Substitutions in a minibinder against Haemophilus ducreyi NrdR

The starting design is an 87-residue helical minibinder whose third and fourth helices lie against the C-terminal region of the transcriptional repressor NrdR from Haemophilus ducreyi. All structures are computed, so every effect on binding is a prediction rather than a measurement.

Target sequence: MRCPFCTAEETKVIDSRLAADGYQIRRRRECIGCKERFTTFESAELALPYIIKNNGNREPFDLNKLEVSLNRALEKRPVHADDVDNVISKIIFQLKALGEREVPSKSVGHLAMDGLKQLDKVAYIRFASVYLSFDDIEEFTKEIEKLRE

Starting sequence: SRRRTRRIRRRTIRALRRLGASPRDIREFRRVFLRFEREGNEASILRLIVAYLKIRNKILPGLSDDQQAEMQELADLAIDYLAELEQ

In silico complex, binder last:
């Protein structure tokens, strides 16, 4: 880690301790060049990523937009609300687990399709009919053939 | 019913033609739709959905928001047939 005082490229950790009830690691660092000491904090990046649309625009992840899209696909389907909530929670977990600051919107769509595929075949196909690009049609066709089995 | 299915086919083809689908793609879509009408099984429905998506993706970049909504309505009608088979 670069020194904030003299810009030397290396600093060394001289102490590490848990902080904030174990949610952070507090480290004391010493510059190998100027010998100045400073404190750093390490914490999990838990924020949801921004979404990069096909036109290049960035927007923050919108949970309500995801819920509306899934509910449209599941309209009149015999699926319990708890199962829908579990799919949503899994998508959110998967987005956070990527650790990326930005993801393409198609990545969110693919995560949603994976969740729906396990939940309801008709809802999966309905969602895909809205969100698949031309390049994805061959893979979609293969997945549909598997569902028929 | 077979009468409802033929009405949907005619409406769908008319809409696809109006929205800019090529005559060749319309003929192929019609062929696949007629096979669905004859067989009525899951495989024929899935092939119909794929044929539809291929046309949609060719013409979608040139569509207005209202035209895109119309295309989605056509997809929803086809998928409703799939939902009827699952019951």
């Amino acid at each position: 880690m670069r020194c904030p005082f003299c810009t030397a490229e290396e600093t060394k950790v001289i102490d590490s301790r848990l902080a904030a009830d174990g949610y952070q690691i507090r480290r004391r660092r010493e510059c190998i060049g100027c010998k100045e000491r400073f404190t750093t904090f390490e914490s999990a990046e838990l924020a949801l990523p921004y979404i990069i649309k096909n036109n290049g625009n960035r927007e923050p992840f919108d949970l309500n937009k995801l819920e509306v899209s899934l509910n449209r696909a599941l309209e009149k389907r015999p699926v319990h609300a708890d199962d829908v909530d579990n799919v949503i929670s899994k998508i959110i977990f998967q987005l956070k687990a990527l650790g990326e600051r930005e993801v393409p919107s198609k990545s969110v769509g693919h995560l949603a399709m994976d969740g729906l595929k396990q939940l309801d075949k008709v809802a999966y196909i309905r969602f895909a009919s809205v969100y698949l690009s031309f390049d994805d049609i061959e893979e979609f066709t293969k997945e549909i053939e598997k569902l028929r089995e | 019913s077979r009468r409802r299915t033929r009405r949907i086919r005619r409406r769908t083809i008319r809409a696809l033609r109006r929205l800019g689908a090529s005559p060749r793609d319309i003929r192929e879509f019609r062929r696949v739709f007629l096979r669905f009408e004859r067989e009525g099984n899951e495989a024929s429905i899935l092939r119909l959905i794929v044929a539809y998506l291929k046309i949609r993706n060719k013409i979608l970049p040139g569509l207005s928001d209202d035209q895109q909504a119309e295309m989605q309505e056509l997809a929803d009608l086809a998928i409703d047939y799939l939902a009827e088979l699952e019951q």

On binder helix 3, Leu46, Ile49, Leu53 and Asn57 meet a hydrophobic surface formed by target Ile144, Ile125, Phe140 and Phe134, while binder Arg56 hydrogen-bonds to the target backbone. On helix 4, Ile79, Leu82 and Ala83 cover target Val122 and Ile125. Salt bridges join binder Glu42 and Glu86 to target Lys121, and binder Asp80 to target Arg126. Substitutions always refer to the binder and are made on the baseline, the best design so far.

Design 1. The substitutions p.Thr5Arg/p.Arg56Met/p.Asn57Phe replace a helix 1 threonine outside the interface, the arginine bonded to the backbone of target Ser129 and Leu132, and the asparagine against target Phe134. The design ranks worse, and its placement on the target is uncertain. Methionine cannot donate the arginine's hydrogen bonds, which may contribute.

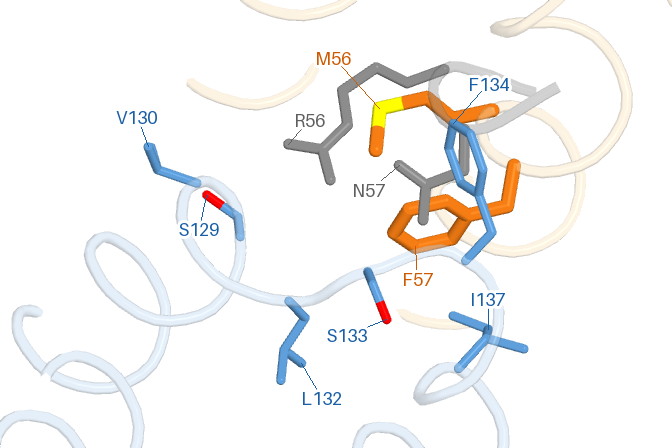
Binder p.Arg56Met/p.Asn57Phe near target Ser129, Leu132 and Phe134, with old side chains gray, new ones orange and target residues blue. Throughout, dashed lines are the polar contacts of just the one model drawn; the discussion ignores those that don't recur across predictions.

Design 2. In p.Ala51Leu/p.Asn57Leu, both on helix 3, the alanine has no steady partner and the asparagine touches target Phe134. Predicted binding is reduced. No reliable complex emerges, so contacts cannot show which leucine is responsible.

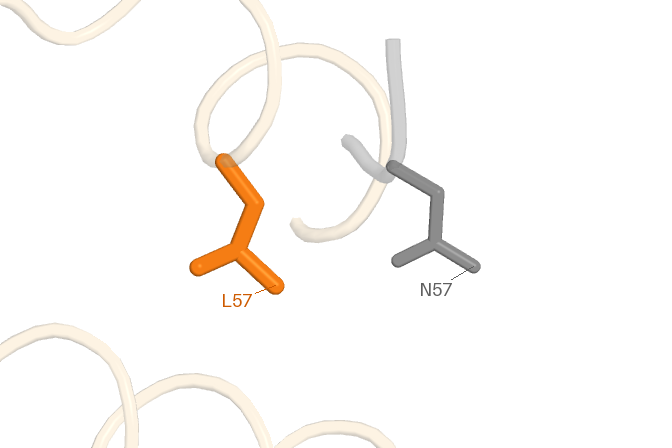
Binder p.Asn57Leu, with the old binder superposed on the new pose.

Design 3. With p.Arg56Met/p.Asn57Leu/p.Tyr81Leu, the two residues facing the target's Ser129–Phe134 stretch change alongside a helix 4 tyrosine that has no lasting contact. Computed binding goes down. The pose is unresolved, and loss of the arginine's backbone bonds is again a possible cause.

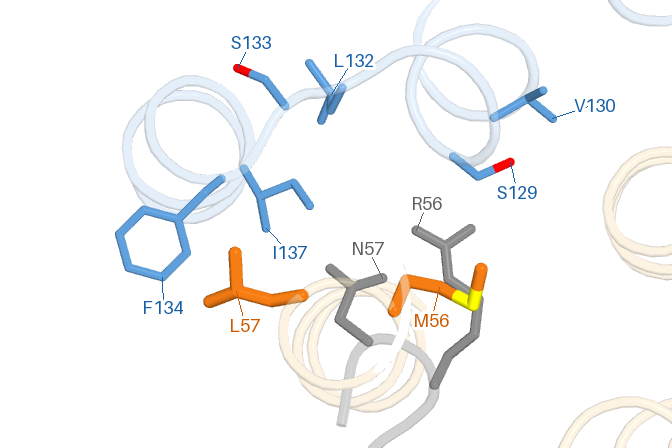
Binder p.Arg56Met/p.Asn57Leu beside target Ser129, Leu132 and Phe134.

Design 4. The pair p.Ile26Val/p.Asn57Leu alters a noncontacting helix 2 isoleucine and the asparagine beside target Phe134. Predicted binding is essentially unchanged, and the starting design remains the baseline. Binder Leu57 reaches target Ser133, Phe134 and Ile137, but contacts with target Arg148 and Val130 are lost elsewhere, perhaps offsetting the wider coverage.

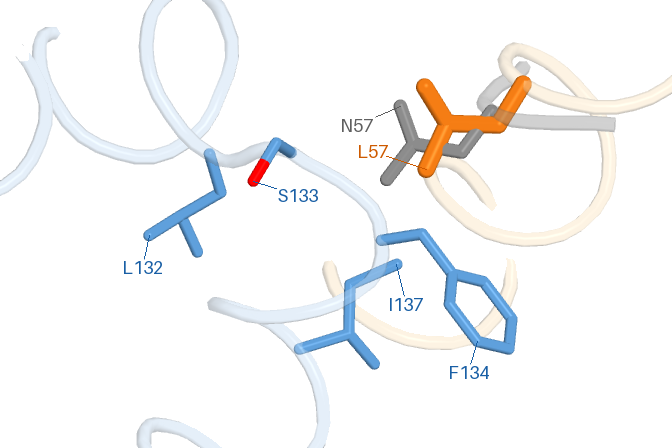
Binder p.Asn57Leu with target Ser133, Phe134 and Ile137.

Design 5. Here p.Glu42Asn/p.Asn57Met replaces the glutamate that pairs with target Lys121 and touches target Arg148, plus the asparagine at target Phe134. This design ranks worse. It has no dependable placement; removing a complementary charge could matter, though the methionine may also contribute.

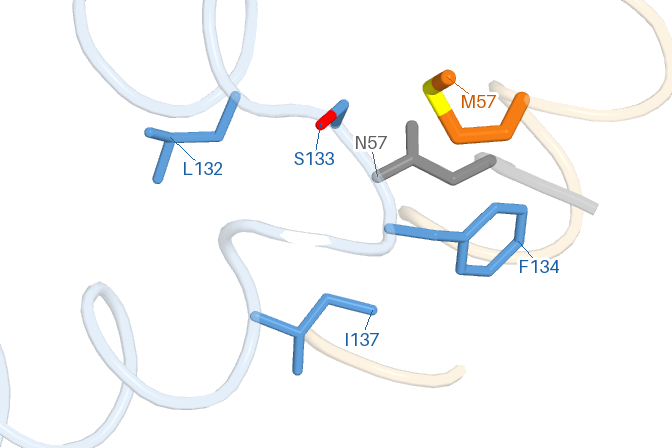
Binder p.Asn57Met near target Ser133, Phe134 and Ile137.

Design 6. The set p.Ala43Glu/p.Leu53Phe/p.Gln72Asn changes an alanine against target Arg148, a leucine against target Ser129 and Phe140, and a glutamine hydrogen-bonded to that serine. Predicted binding is reduced, with no well-defined complex. Crowding by the ring and the shorter reach of asparagine are both plausible causes.

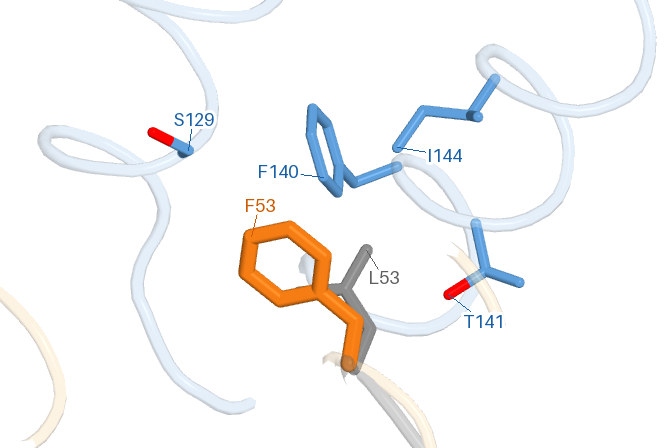
Binder p.Leu53Phe in superposition, with target Ser129, Phe140, Thr141 and Ile144.

Design 7. Both residues replaced in p.Arg56His/p.Gln72Gly hydrogen-bond to target Ser129, and the arginine also bonds to target Leu132. Computed binding goes down, and the binder's position is doubtful. Histidine may be too short to keep those bonds, while glycine lacks a side chain and tends to destabilize helices.

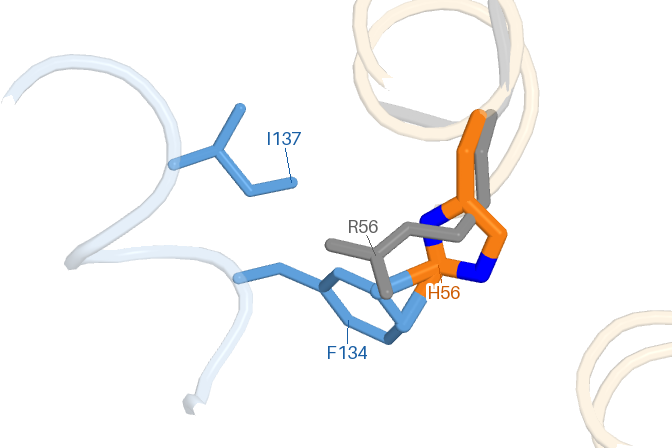
Binder p.Arg56His in superposition, with target Phe134 and Ile137.

Design 8. In p.Lys54Arg/p.Asn57Leu, the original lysine rests against target Ile137 and the asparagine against target Phe134. The design ranks far better and becomes the baseline. Binder Arg54 keeps the lysine's contact, adding a salt bridge to target Glu138 and a hydrogen bond to target Thr141. Binder Leu57 again spans target Ser133, Phe134 and Ile137. Because design 4 contains that leucine without a gain, the arginine's broad, hydrogen-bonding guanidinium group probably drives the improvement, possibly in cooperation with the leucine.

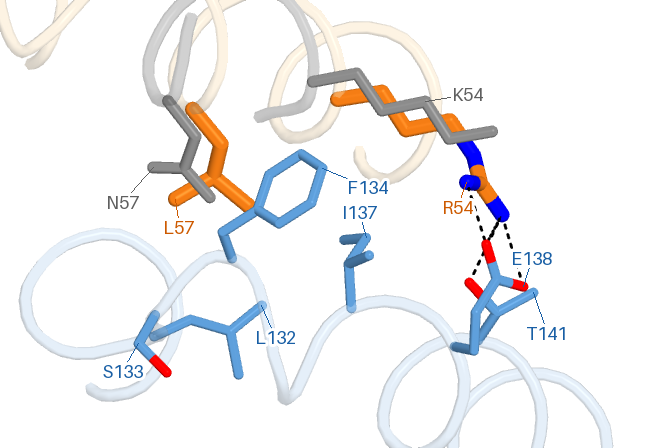
Binder p.Lys54Arg/p.Asn57Leu with target Phe134, Ile137, Glu138 and Thr141.

Design 9. Neither residue changed by p.Leu34Arg/p.Tyr81Leu, on helices 2 and 4, steadily touches the target. Predicted binding is reduced. The new side chains also stay clear, but binder Arg56 loses its bond to target Ser129 and binder Val50 leaves target Ile144. An indirect effect through the binder's own packing is possible.

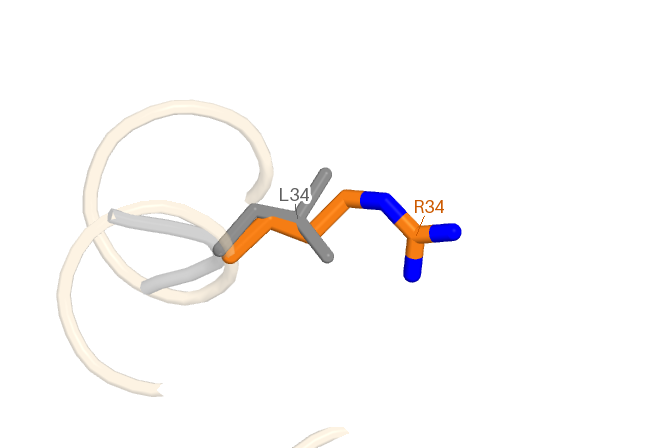
Binder p.Leu34Arg, with no target residue near enough to draw.

Design 10. The substitutions p.Thr12Ala/p.Leu16Phe/p.Ile26Val affect positions on helices 1 and 2 outside the interface. The ranking is about level, so the baseline stays. None of the new residues engages the target. Both salt bridges to target Lys121 disappear, suggesting that they are not decisive here.

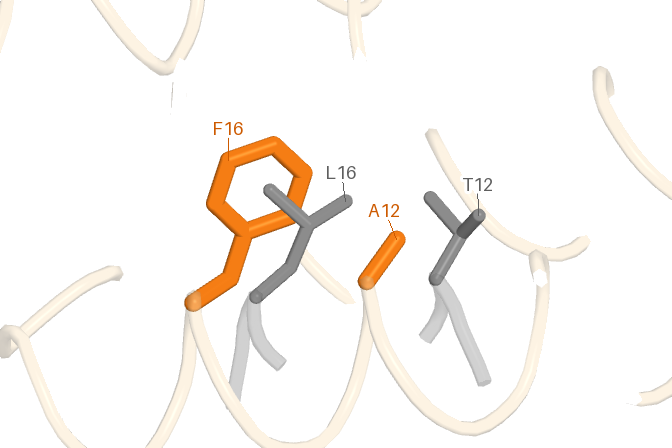
Binder p.Thr12Ala/p.Leu16Phe, with no target residue in range.

Design 11. Before p.Val50Lys/p.Gln72Asp/p.Leu82Tyr, the valine touches target Phe140, Thr141 and Ile144, the glutamine bonds to target Ser129, and the leucine meets target Val122. Computed binding goes up slightly, and all three substitutions enter the baseline. Binder Lys50 lies along target Ile137, Phe140 and Ile144 and hydrogen-bonds to target Thr141. Binder Asp72 trades the serine bond for a backbone hydrogen bond with target Arg72, while binder Tyr82 stays on target Val122. This comparison alone cannot apportion the small gain.

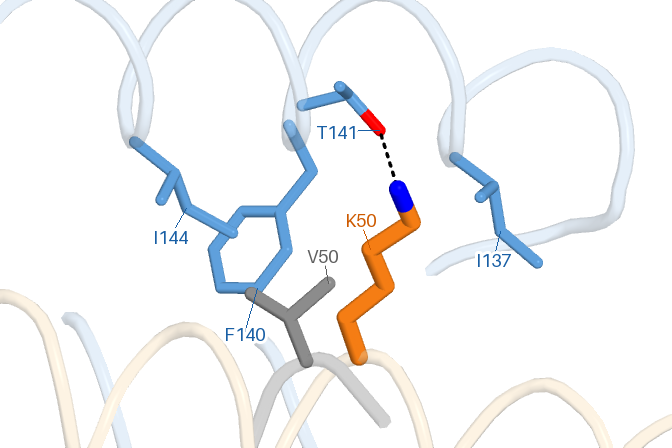
Binder p.Val50Lys among target Ile137, Phe140, Thr141 and Ile144.

Design 12. The pair p.Lys58Asp/p.Ile79Tyr replaces a lysine that grazes target Phe134 and an isoleucine seated against target Ile125 and Arg126. The result ranks far worse and lacks a trustworthy pose. Tyrosine may be too bulky for the isoleucine's site, although the charge reversal could also be costly.

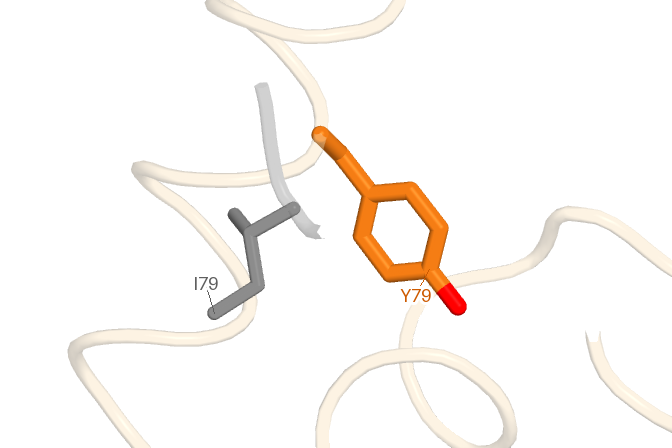
Binder p.Ile79Tyr, with the old binder overlaid on the new pose.

Design 13. In p.Leu46Trp/p.Arg47Met, on helix 3, both original residues touch target Ile144, and the leucine also meets target Ile125 and Phe140. Predicted binding is about unchanged, and neither substitution is kept. Binder Trp46 additionally reaches target Tyr124, Ala128 and Leu147, while binder Met47 only brushes target Ile144. The site appears to accommodate a large ring, but the added contacts bring no net benefit in this pair.

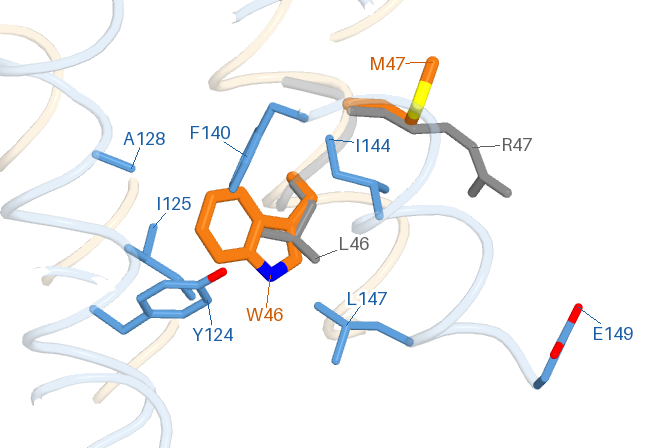
Binder p.Leu46Trp/p.Arg47Met with target Tyr124, Ile125, Phe140, Ile144 and Leu147.

Design 14. The set p.Leu46Trp/p.Arg47Met/p.Leu57Tyr repeats that pair and also replaces the leucine covering target Ser133, Phe134 and Ile137. Computed binding goes down. Of those three partners, binder Tyr57 retains only the phenylalanine. As the sole difference from design 13, the tyrosine is implicated, probably because its flat, polar-tipped ring fits this patch less well than leucine.

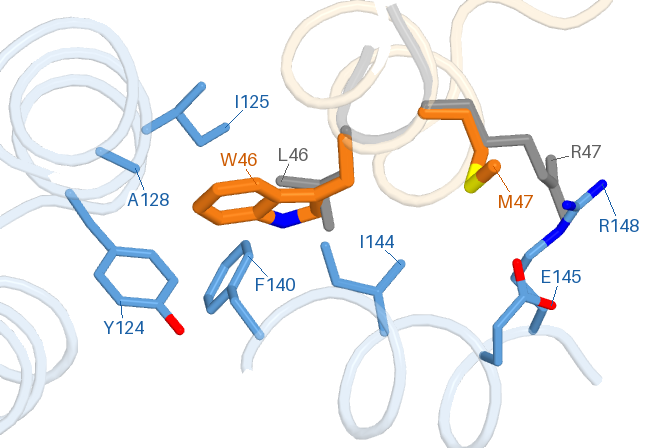
Binder p.Leu46Trp/p.Arg47Met with target Tyr124, Phe140, Ile144 and Arg148.

Design 15. With p.Arg56Ala/p.Asp80Glu, the changes fall on the arginine now bonded to the backbone of target Val130 and the aspartate paired with target Arg126. Predicted binding is sharply reduced, and the binder cannot be placed reliably. Truncating the arginine seems the more disruptive change, though glutamate's extra length might also disturb the salt bridge.

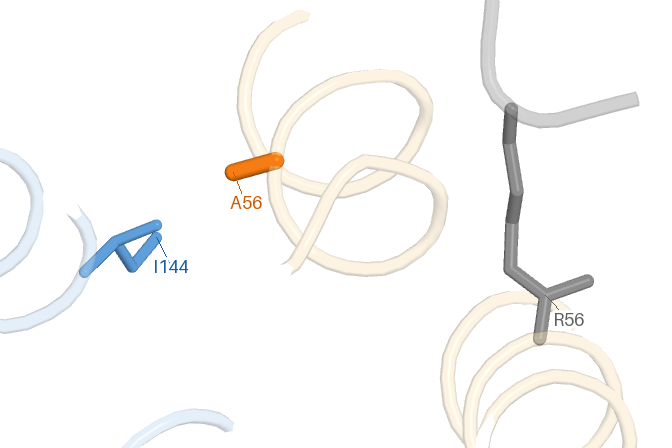
Binder p.Arg56Ala in superposition, with target Ile144.

Design 16. The substitutions p.Leu46Met/p.Tyr52Thr exchange the leucine against target Ile125, Phe140 and Ile144 and a helix 3 tyrosine against target Ser129. The design ranks far worse. Its pose shifts, binder Met46 keeps only target Ile144, and binder Thr52 has no steady partner. New salt bridges to target Arg148 and Glu138 apparently cannot make up for the lost packing.

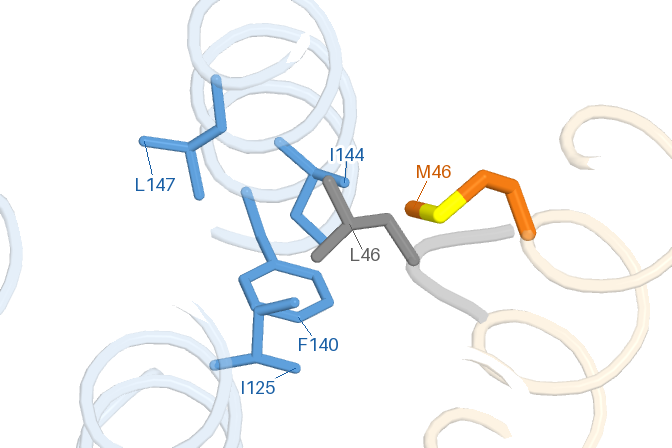
Binder p.Leu46Met near target Ile125, Phe140, Ile144 and Leu147.

Design 17. Here p.Arg35His/p.Lys58Tyr changes a noncontacting helix 2 arginine and the lysine at the fringe of target Phe134. Computed binding goes down. Binder His35 nevertheless hydrogen-bonds to target Glu149, and binder Tyr58 bonds to the backbone of target Phe134 while touching it and target Ile137. Other contacts rearrange, without clearly explaining the decline.

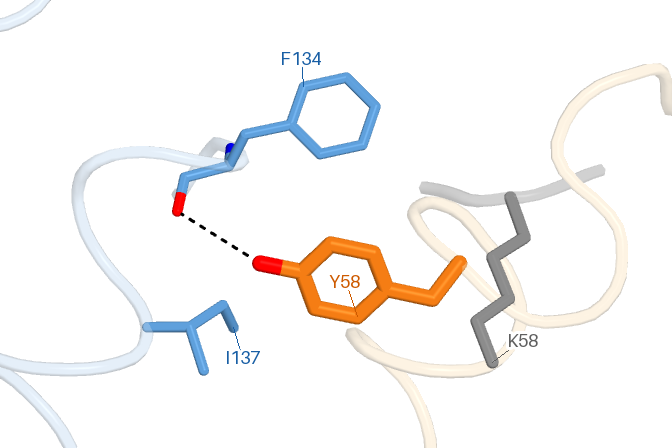
Binder p.Lys58Tyr beside target Phe134 and Ile137.

Design 18. The pair p.Lys50Val/p.Asp72Gln returns the lysine bonded to target Thr141 and the aspartate bonded to target Arg72 to their starting identities. Predicted binding is improved, making this the baseline. Binder Val50 sits against target Phe140 and Ile144, binder Gln72 regains target Ser129, and binder Arg54 bonds to target Thr141 again. Only Tyr82 now distinguishes the binder from design 8, so it likely accounts for the gain in design 11, with the other two substitutions jointly holding it back. Its ring lies against target Lys121, Val122 and Ile125, plausibly covering them better than leucine does.

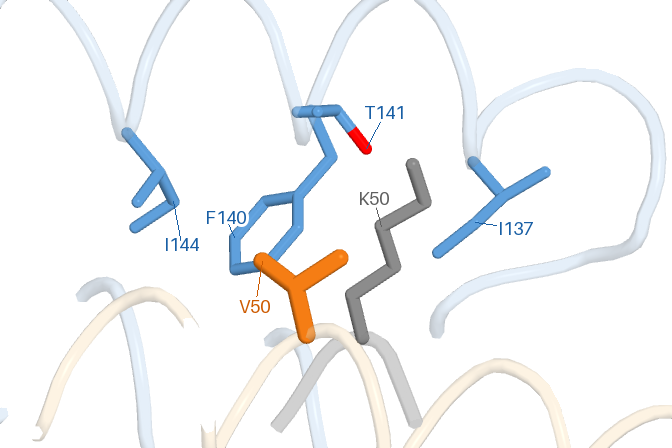
Binder p.Lys50Val among target Ile137, Phe140, Thr141 and Ile144.

Design 19. In p.Val50Leu/p.Arg54Met, the outgoing valine touches target Phe140 and Ile144, and the arginine engages target Ile137, Glu138 and Thr141. Computed binding goes down steeply, leaving no credible pose. Methionine cannot reproduce the arginine's polar interactions, a likely cause, although crowding by leucine is not excluded.

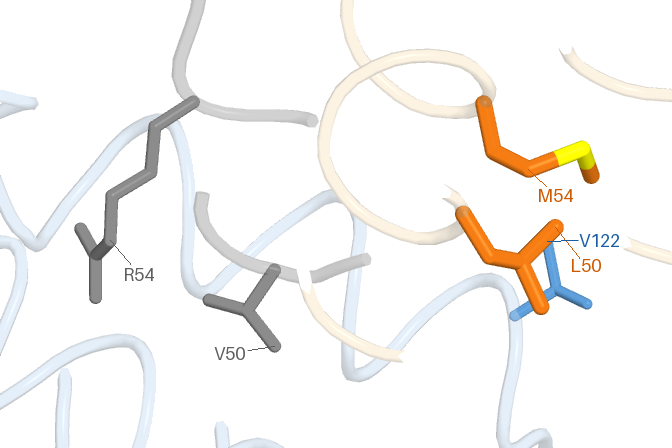
Binder p.Val50Leu/p.Arg54Met in superposition, with target Val122.

The best overall is design 18, which carries p.Lys54Arg/p.Asn57Leu/p.Leu82Tyr. It ranks far better than the starting design, and its interface is predicted with confidence.

Final sequence: SRRRTRRIRRRTIRALRRLGASPRDIREFRRVFLRFEREGNEASILRLIVAYLRIRLKILPGLSDDQQAEMQELADLAIDYYAELEQ

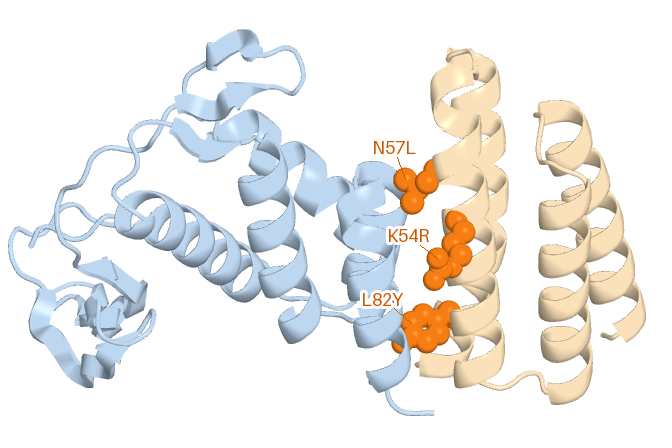
The final complex, with the target pale blue, the binder pale orange and the side chains that differ from the start as orange spheres.

Against this target, the predictions favor a hydrophobic face bordered by well-placed polar groups. On binder helix 3, aliphatic residues at 46, 49, 50 and 53 cover target Ile125, Phe140 and Ile144, and leucine at 57 fits target Phe134 and Ile137. Arginine suits binder position 54, opposite target Glu138 and Thr141, and position 56, opposite the target backbone around Ser129. On binder helix 4, the favored arrangement has Ile79 and an aromatic Tyr82 over target Ile125, Gln72 bonded to target Ser129, and Asp76 and Asp80 paired with target Arg126.

The predictions disfavor tyrosine at binder position 57. They also disfavor designs that replace binder Arg56, put methionine at 54 or tyrosine at 79, or loosen the packing at 46 and 52, although these lessons come from combined substitutions. Changes away from the interface show no benefit, and extra contacts alone do not ensure better predicted binding.